Researcher: The target is a DUF1330 domain-containing protein from Pseudomonadota.

Target sequence: MSGYFIVRCEYFDEEEYRAYAKLAADAVKTFNGNFLVTGKGAQNQQESGCLPKTVVVKFNSYQDALSCYQSDLYKKALNFIEKSSDRDFVIVEGLD

Starting nanobody, numbered sequentially along the chain: EVQLVESGGGLVQAGESLRLSCAASGSTFGIELMGWYRQPPGKQREGVAAITSGDGTSYAESVKGRFAISKANAKNTVYLQMNSLRPEDTAVYYCKVRQGYVRYWGQGTQVTVSS

In silico complex, binder last:
């Protein structure tokens, strides 16, 4: 069963975000994840919520998604944005 | 737990200024982000301004050059100076803080700008 990062987010320091994004992308690649939504496309808020950016990453399995987030590399990435981000980050199992 | 109290809202005419305040109390250690959001009549809540613990600031494009966010760390208070107010700035303004992974919101303060 596939696994997904589904992230609603806001970033307040561009340099810290860039450092995070570089390491986060490396971690995603290491666990064979694919970005399906990067937050650069259009977003139209239909109901409640105010986070302006959405990221979706697909992994081959739910366990791969969990392992990616828990990896030392991903934890290192998170330290760059600890004080300069606001995120709803969920890892879910897909149907495929 | 953190409690937030907004003040400074009211009715003003276009072109005037207001200063909003948001005082945080309770277990305030480790607050990393403080910010202002607004909900215009009949619209979704939107970000206005934010300030990090390191004094980095962020603004919505619609308010750049008119609004200024600041904080007083000794008082655990964030301020929003709103200059050159326009009727489209009419909204309920909310304070938000983030402490770790937990968000706290104030109850909101009404700002009404008449033409």
């Amino acid at each position: 069963m596939s696994g997904y990062f589904i992230v609603r987010c806001e970033y307040f320091d561009e340099e810290e975000y860039r450092a995070y994004a570089k390491l986060a992308a490396d971690a995603v690649k290491t666990f064979n994840g694919n970005f399906l939504v990067t937050g650069k496309g259009a977003q139209n808020q239909q109901e409640s919520g105010c986070l302006p950016k959405t990221v979706v990453v697909k992994f081959n399995s739910y366990q791969d998604a969990l392992s990616c987030y828990q990896s030392d590399l991903y934890k290192k990435a998170l330290n760059f944005i600890e004080k300069s981000s606001d995120r709803d980050f969920v890892i879910v199992e897909g149907l495929d | 737990e953190v409690q937030l109290v907004e003040s400074g809202g009211g009715l003003v005419q276009a072109g005037e200024s207001l200063r909003l305040s948001c005082a945080a109390s309770g277990s305030t250690f480790g607050i990393e982000l403080m910010g202002w959001y607004r909900q215009p009549p009949g619209k979704q809540r939107e970000g206005v301004a934010a300030i990090t613990s390191g004094d980095g600031t962020s603004y919505a494009e619609s308010v750049k050059g008119r609004f200024a966010i600041s904080k007083a760390n000794a008082k655990n208070t964030v301020y929003l100076q709103m200059n050159s107010l326009r009727p489209e700035d009419t909204a309920v303004y909310y304070c938000k803080v983030r402490q770790g992974y937990v968000r706290y919101w104030g109850q909101g303060t009404q700002v009404t700008v008449s033409s």

Modeller: All structures here, and all verdicts on whether binding rises, falls or holds, are computed rather than measured.

Researcher: What happens with E32W in the binder's CDR1 together with R98K in CDR3?

Modeller: This mutant is predicted to bind far more tightly and becomes the parent. Binder E32 sits near the target's E82, another negative charge, whereas W32 lies against E82 and K83. K98 keeps the arginine's hydrogen bond to the target's S85 backbone and its contact with D86, but not its bond to the E82 backbone. Binder R103 also loses a backbone bond to target R87. Trading repulsion for packing plausibly helps, though neither swap can take the credit alone.

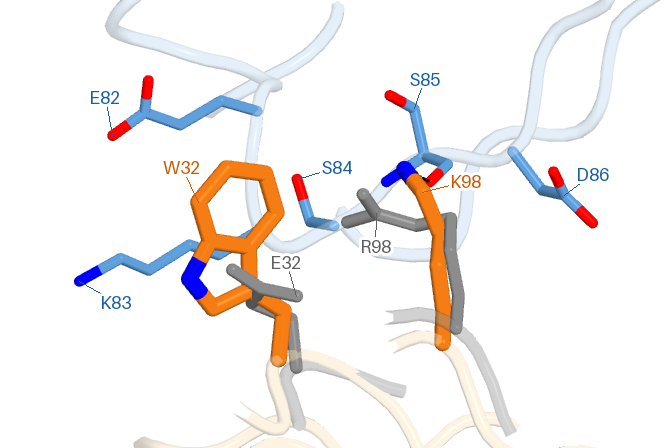
E32W and R98K, with old side chains in gray, new ones in orange and target residues E82 to D86 in blue. Here and below, any dashes link polar atoms that lie close in one sampled model; the text follows the consensus of the predictions, so the two can differ.

Researcher: What about W32Q on that parent?

Modeller: It ranks lower. Glutamine still touches target K83 but loses E82, and the binder's R45 comes off target C50. Since glutamine is also neutral, tryptophan's broad ring seems to offer something beyond removing a charge.

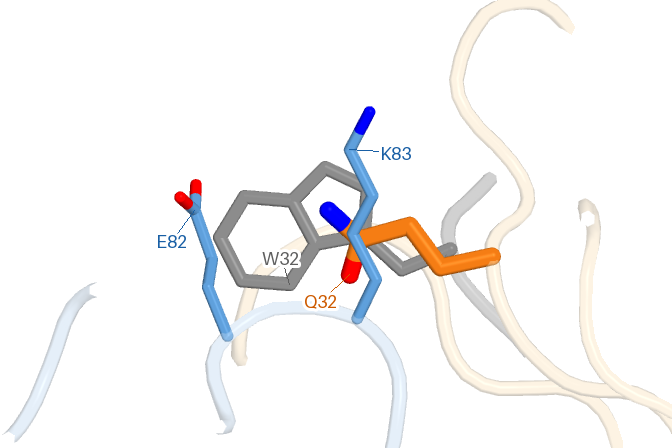
W32Q beside target E82 and K83.

Researcher: And K96F, in CDR3?

Modeller: That is a predicted loss. The lysine forms a salt bridge with target D86, which phenylalanine only grazes, and binder K98 loses its contact with D86 too. An uncharged ring is probably a poor partner for this carboxylate.

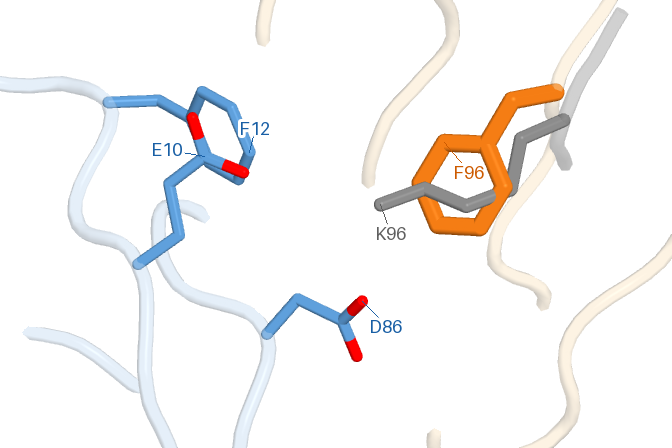
K96F with target E10, F12 and D86.

Researcher: How does T52S in CDR2 fare?

Modeller: It ranks worse. Threonine rests against target S84, while serine, one methyl group smaller, merely brushes K83. That bit of bulk may help the loop meet the surface.

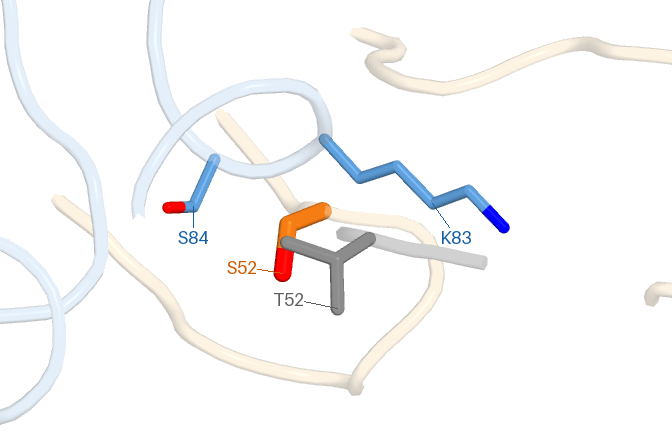
T52S near target K83 and S84.

Researcher: What if CDR3 takes both K98R and Y101D?

Modeller: The predicted loss is large. In the parent, K98 engages target S85 and D86, and Y101 skims E82. The mutant cannot be placed reliably, so there are no new contacts to compare. The starting design accommodates arginine at 98, which casts suspicion on the aspartate near acidic E82, but that swap is not isolated.

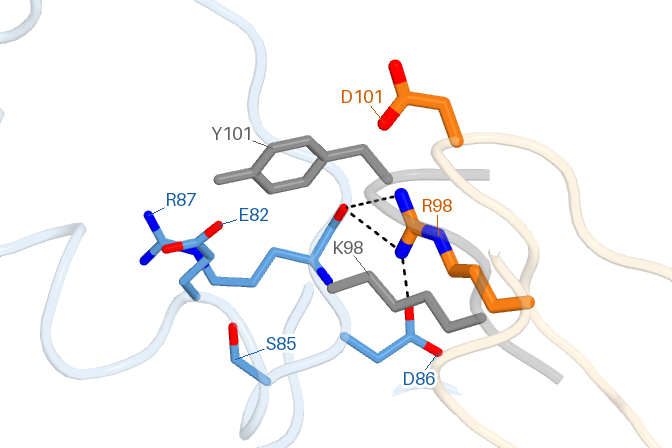
K98R and Y101D with target E82, S85, D86 and R87.

Researcher: What does R103N do in the same loop?

Modeller: The mutant is expected to bind more weakly. Arginine makes salt bridges with target D86 and D88, while the shorter, neutral asparagine manages only a hydrogen bond to D86. Binder K98 also slips off D86, and binder R45 and W105 off target C50. The acidic pair appears to need charge and reach.

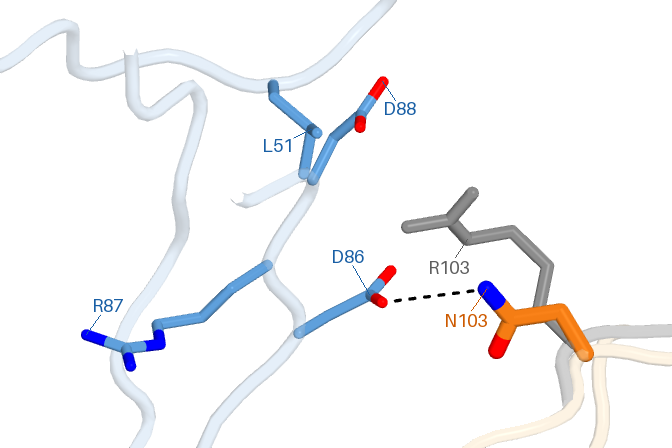
R103N with target L51, D86, R87 and D88.

Researcher: And S58R in CDR2?

Modeller: It ranks below the parent. Arginine keeps the serine's contact with target F12 and adds a hydrogen bond to the Y11 backbone, but binder T52 loses target S84. The new bond may not repay the cost of fitting in a long side chain.

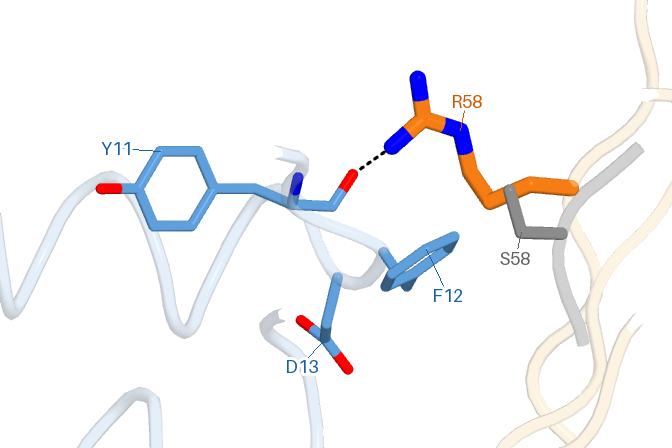
S58R beside target Y11, F12 and D13.

Researcher: How about T52V combined with S58G?

Modeller: Together they give a predicted loss. V52 touches target F12 as well as S84, but G58 hardly reaches F12. Elsewhere, binder R103 regains its backbone bond to target R87, while binder R45 and K98 lose packing. Glycine's flexibility or the missing hydroxyls could be responsible; the two swaps cannot be separated.

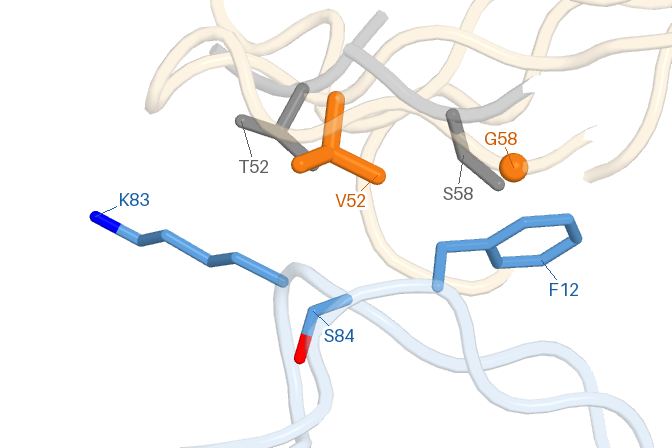
T52V and S58G with target F12, K83 and S84.

Researcher: Back in CDR1, what comes of W32R?

Modeller: It ranks worse. Arginine might seem suited to target E82, yet it forms no salt bridge and touches only K83. As with glutamine, a flexible polar chain seems a poor substitute for the ring.

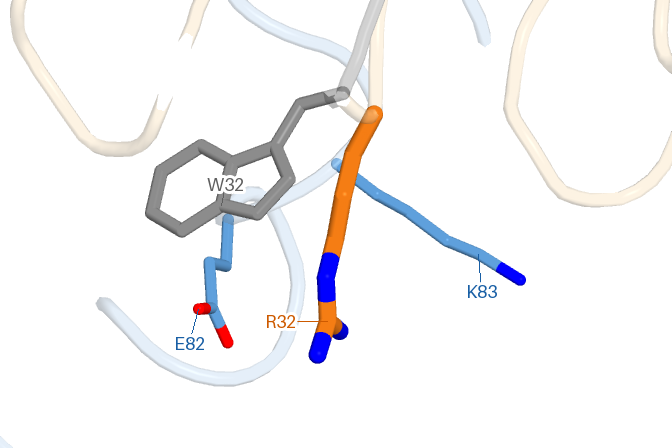
W32R next to target E82 and K83.

Researcher: How does K98S in CDR3 turn out?

Modeller: This mutant is predicted to bind far more weakly. Lysine bonds to the target's S85 backbone and lies along D86; with serine, no dependable model of the complex emerges, so its contacts are unknown. Serine is probably too short to reach those partners, and it lacks the positive charge that suits this acidic stretch.

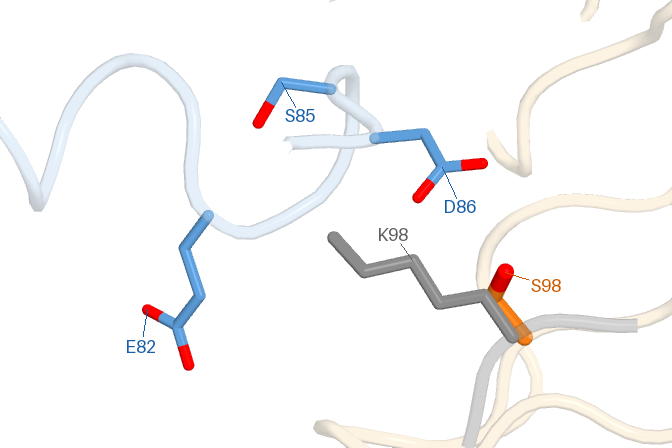
K98S with target E82, S85 and D86.

Researcher: What about Y101W in the same loop?

Modeller: This is a predicted gain, and the mutant becomes the parent. Where tyrosine only skims target E82, tryptophan lies against it and against the helix residues L78 and I81. Binder K96 also settles onto target D86. Covering that hydrophobic patch apparently outweighs the contacts that binder W32, T52 and S58 lose with target E82, S84 and F12, respectively.

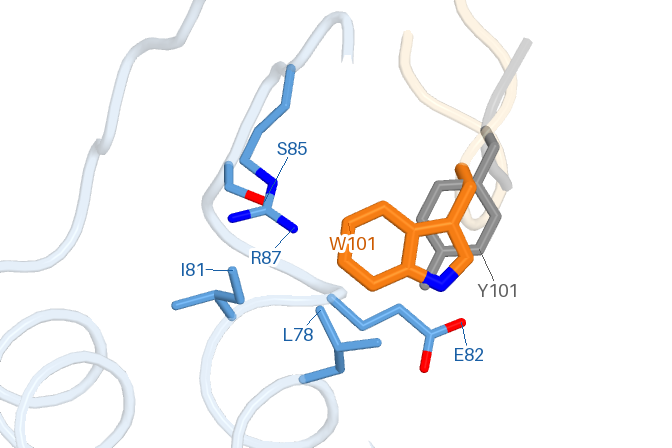
Y101W with target L78, I81, E82, S85 and R87.

Researcher: And A50D, in CDR2?

Modeller: It ranks far lower. Alanine sits against the ring of target F12, whereas aspartate pairs with target K83 in a different binding orientation. Burying a charge beside that ring is probably costly enough to displace the binder.

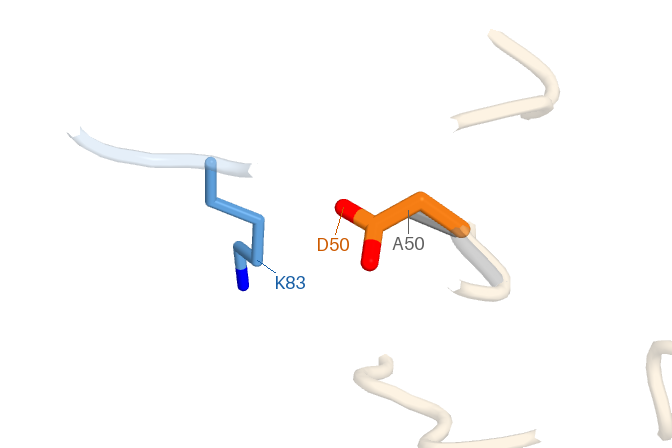
A50D and target K83, with the old binder overlaid on the new pose.

Researcher: How does L33S in CDR1 compare?

Modeller: Binding is predicted to weaken. Leucine contacts target F12 and S85; serine instead hydrogen-bonds to E82 and touches K83. Binder W32 and S58 recover their earlier contacts, but W101 loses target I81 and K96 no longer rests on target D86. A polar bond seems not to replace the nonpolar cover over F12.

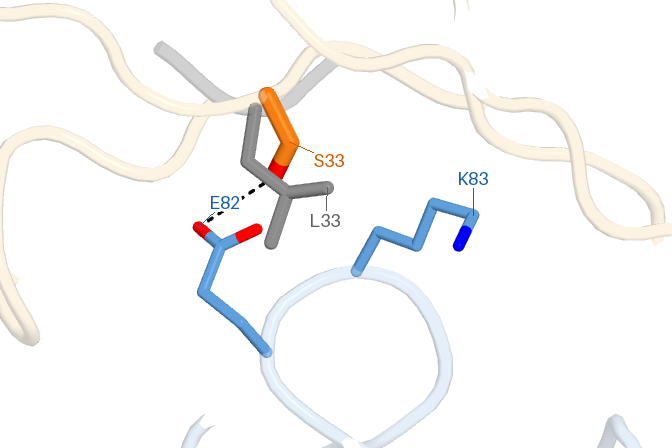
L33S with target E82 and K83, the old binder overlaid on the new pose.

Researcher: What happens with T52Y plus S53D in CDR2?

Modeller: The ranking is about level, so the parent stays. Both original residues make only glancing contact. Y52 lies against target F12, D13 and S84 and bonds to the F12 backbone, while D53 touches K83 but comes close to the negative E16. Better packing and charge repulsion may cancel out.

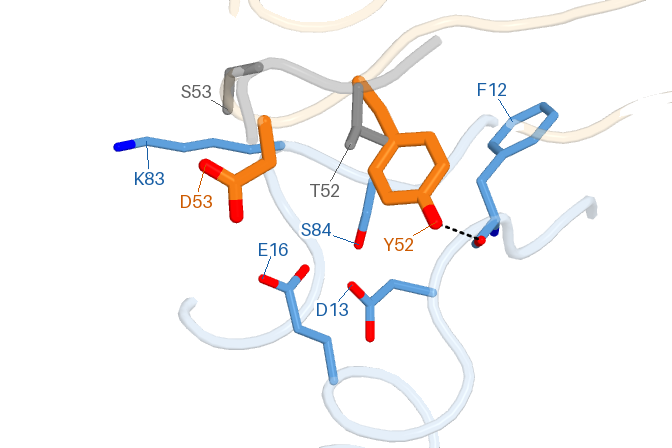
T52Y and S53D with target F12, D13, E16, K83 and S84.

Researcher: And G54K in that loop?

Modeller: The mutant is predicted to bind more tightly and takes over as parent. Glycine has no lasting contact, whereas lysine forms salt bridges with target D13 and E16, and binder T52 now meets target F12. The gain probably comes from giving those acids a positive partner.

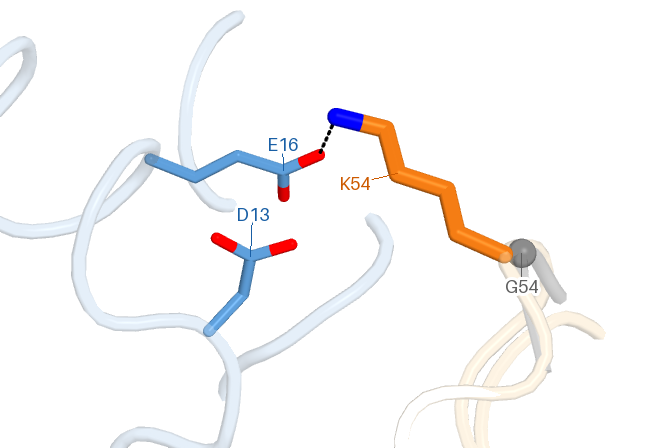
G54K with target D13 and E16.

Researcher: What does A50F do?

Modeller: It ranks lower. Alanine and phenylalanine both touch target F12, so the contacts do not explain the drop. The larger ring may simply be crowded.

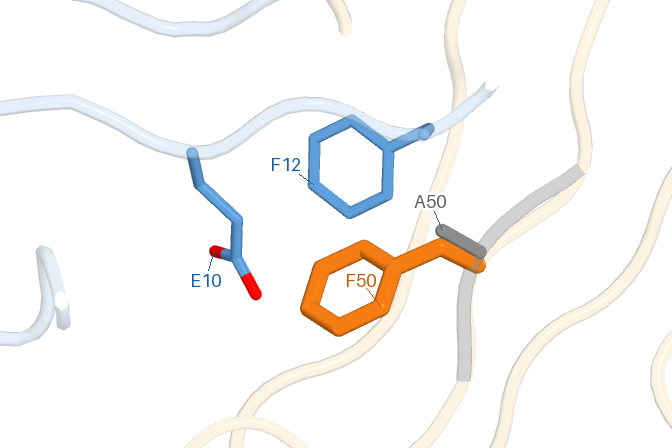
A50F near target E10 and F12.

Researcher: Which design comes out best overall?

Modeller: The one carrying E32W, G54K, R98K and Y101W. It ranks far higher than the start, and its interface is predicted with confidence.

Final sequence: EVQLVESGGGLVQAGESLRLSCAASGSTFGIWLMGWYRQPPGKQREGVAAITSKDGTSYAESVKGRFAISKANAKNTVYLQMNSLRPEDTAVYYCKVKQGWVRYWGQGTQVTVSS

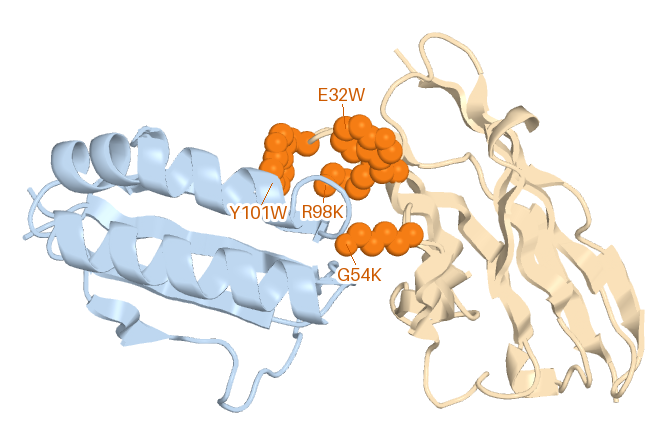
The final complex, with the target in pale blue, the binder in pale orange and side chains that differ from the start as orange spheres.

Researcher: So what does this target want from a binder?

Modeller: The predictions favor positive side chains facing its acidic patches: binder K96 and R103 at target D86 and D88, and binder K54 at D13 and E16. They favor a long, positive side chain such as lysine at 98, reaching the target's S85 backbone, and tryptophans at 32, against target K83, and at 101, over L78, I81 and E82. Around target F12 they prefer leucine at 33, a small alanine at 50 and threonine over serine at 52. In the framework, binder Y37 bonds to target E10 and rests on C50, while binder Q44 bonds to the target's E47 backbone.

They disfavor removing those positive charges, replacing W32 or L33 with polar residues, and putting an acid or a bulky ring at 50. Acids near target E82 or E16 also look unhelpful, though that evidence comes only from paired swaps.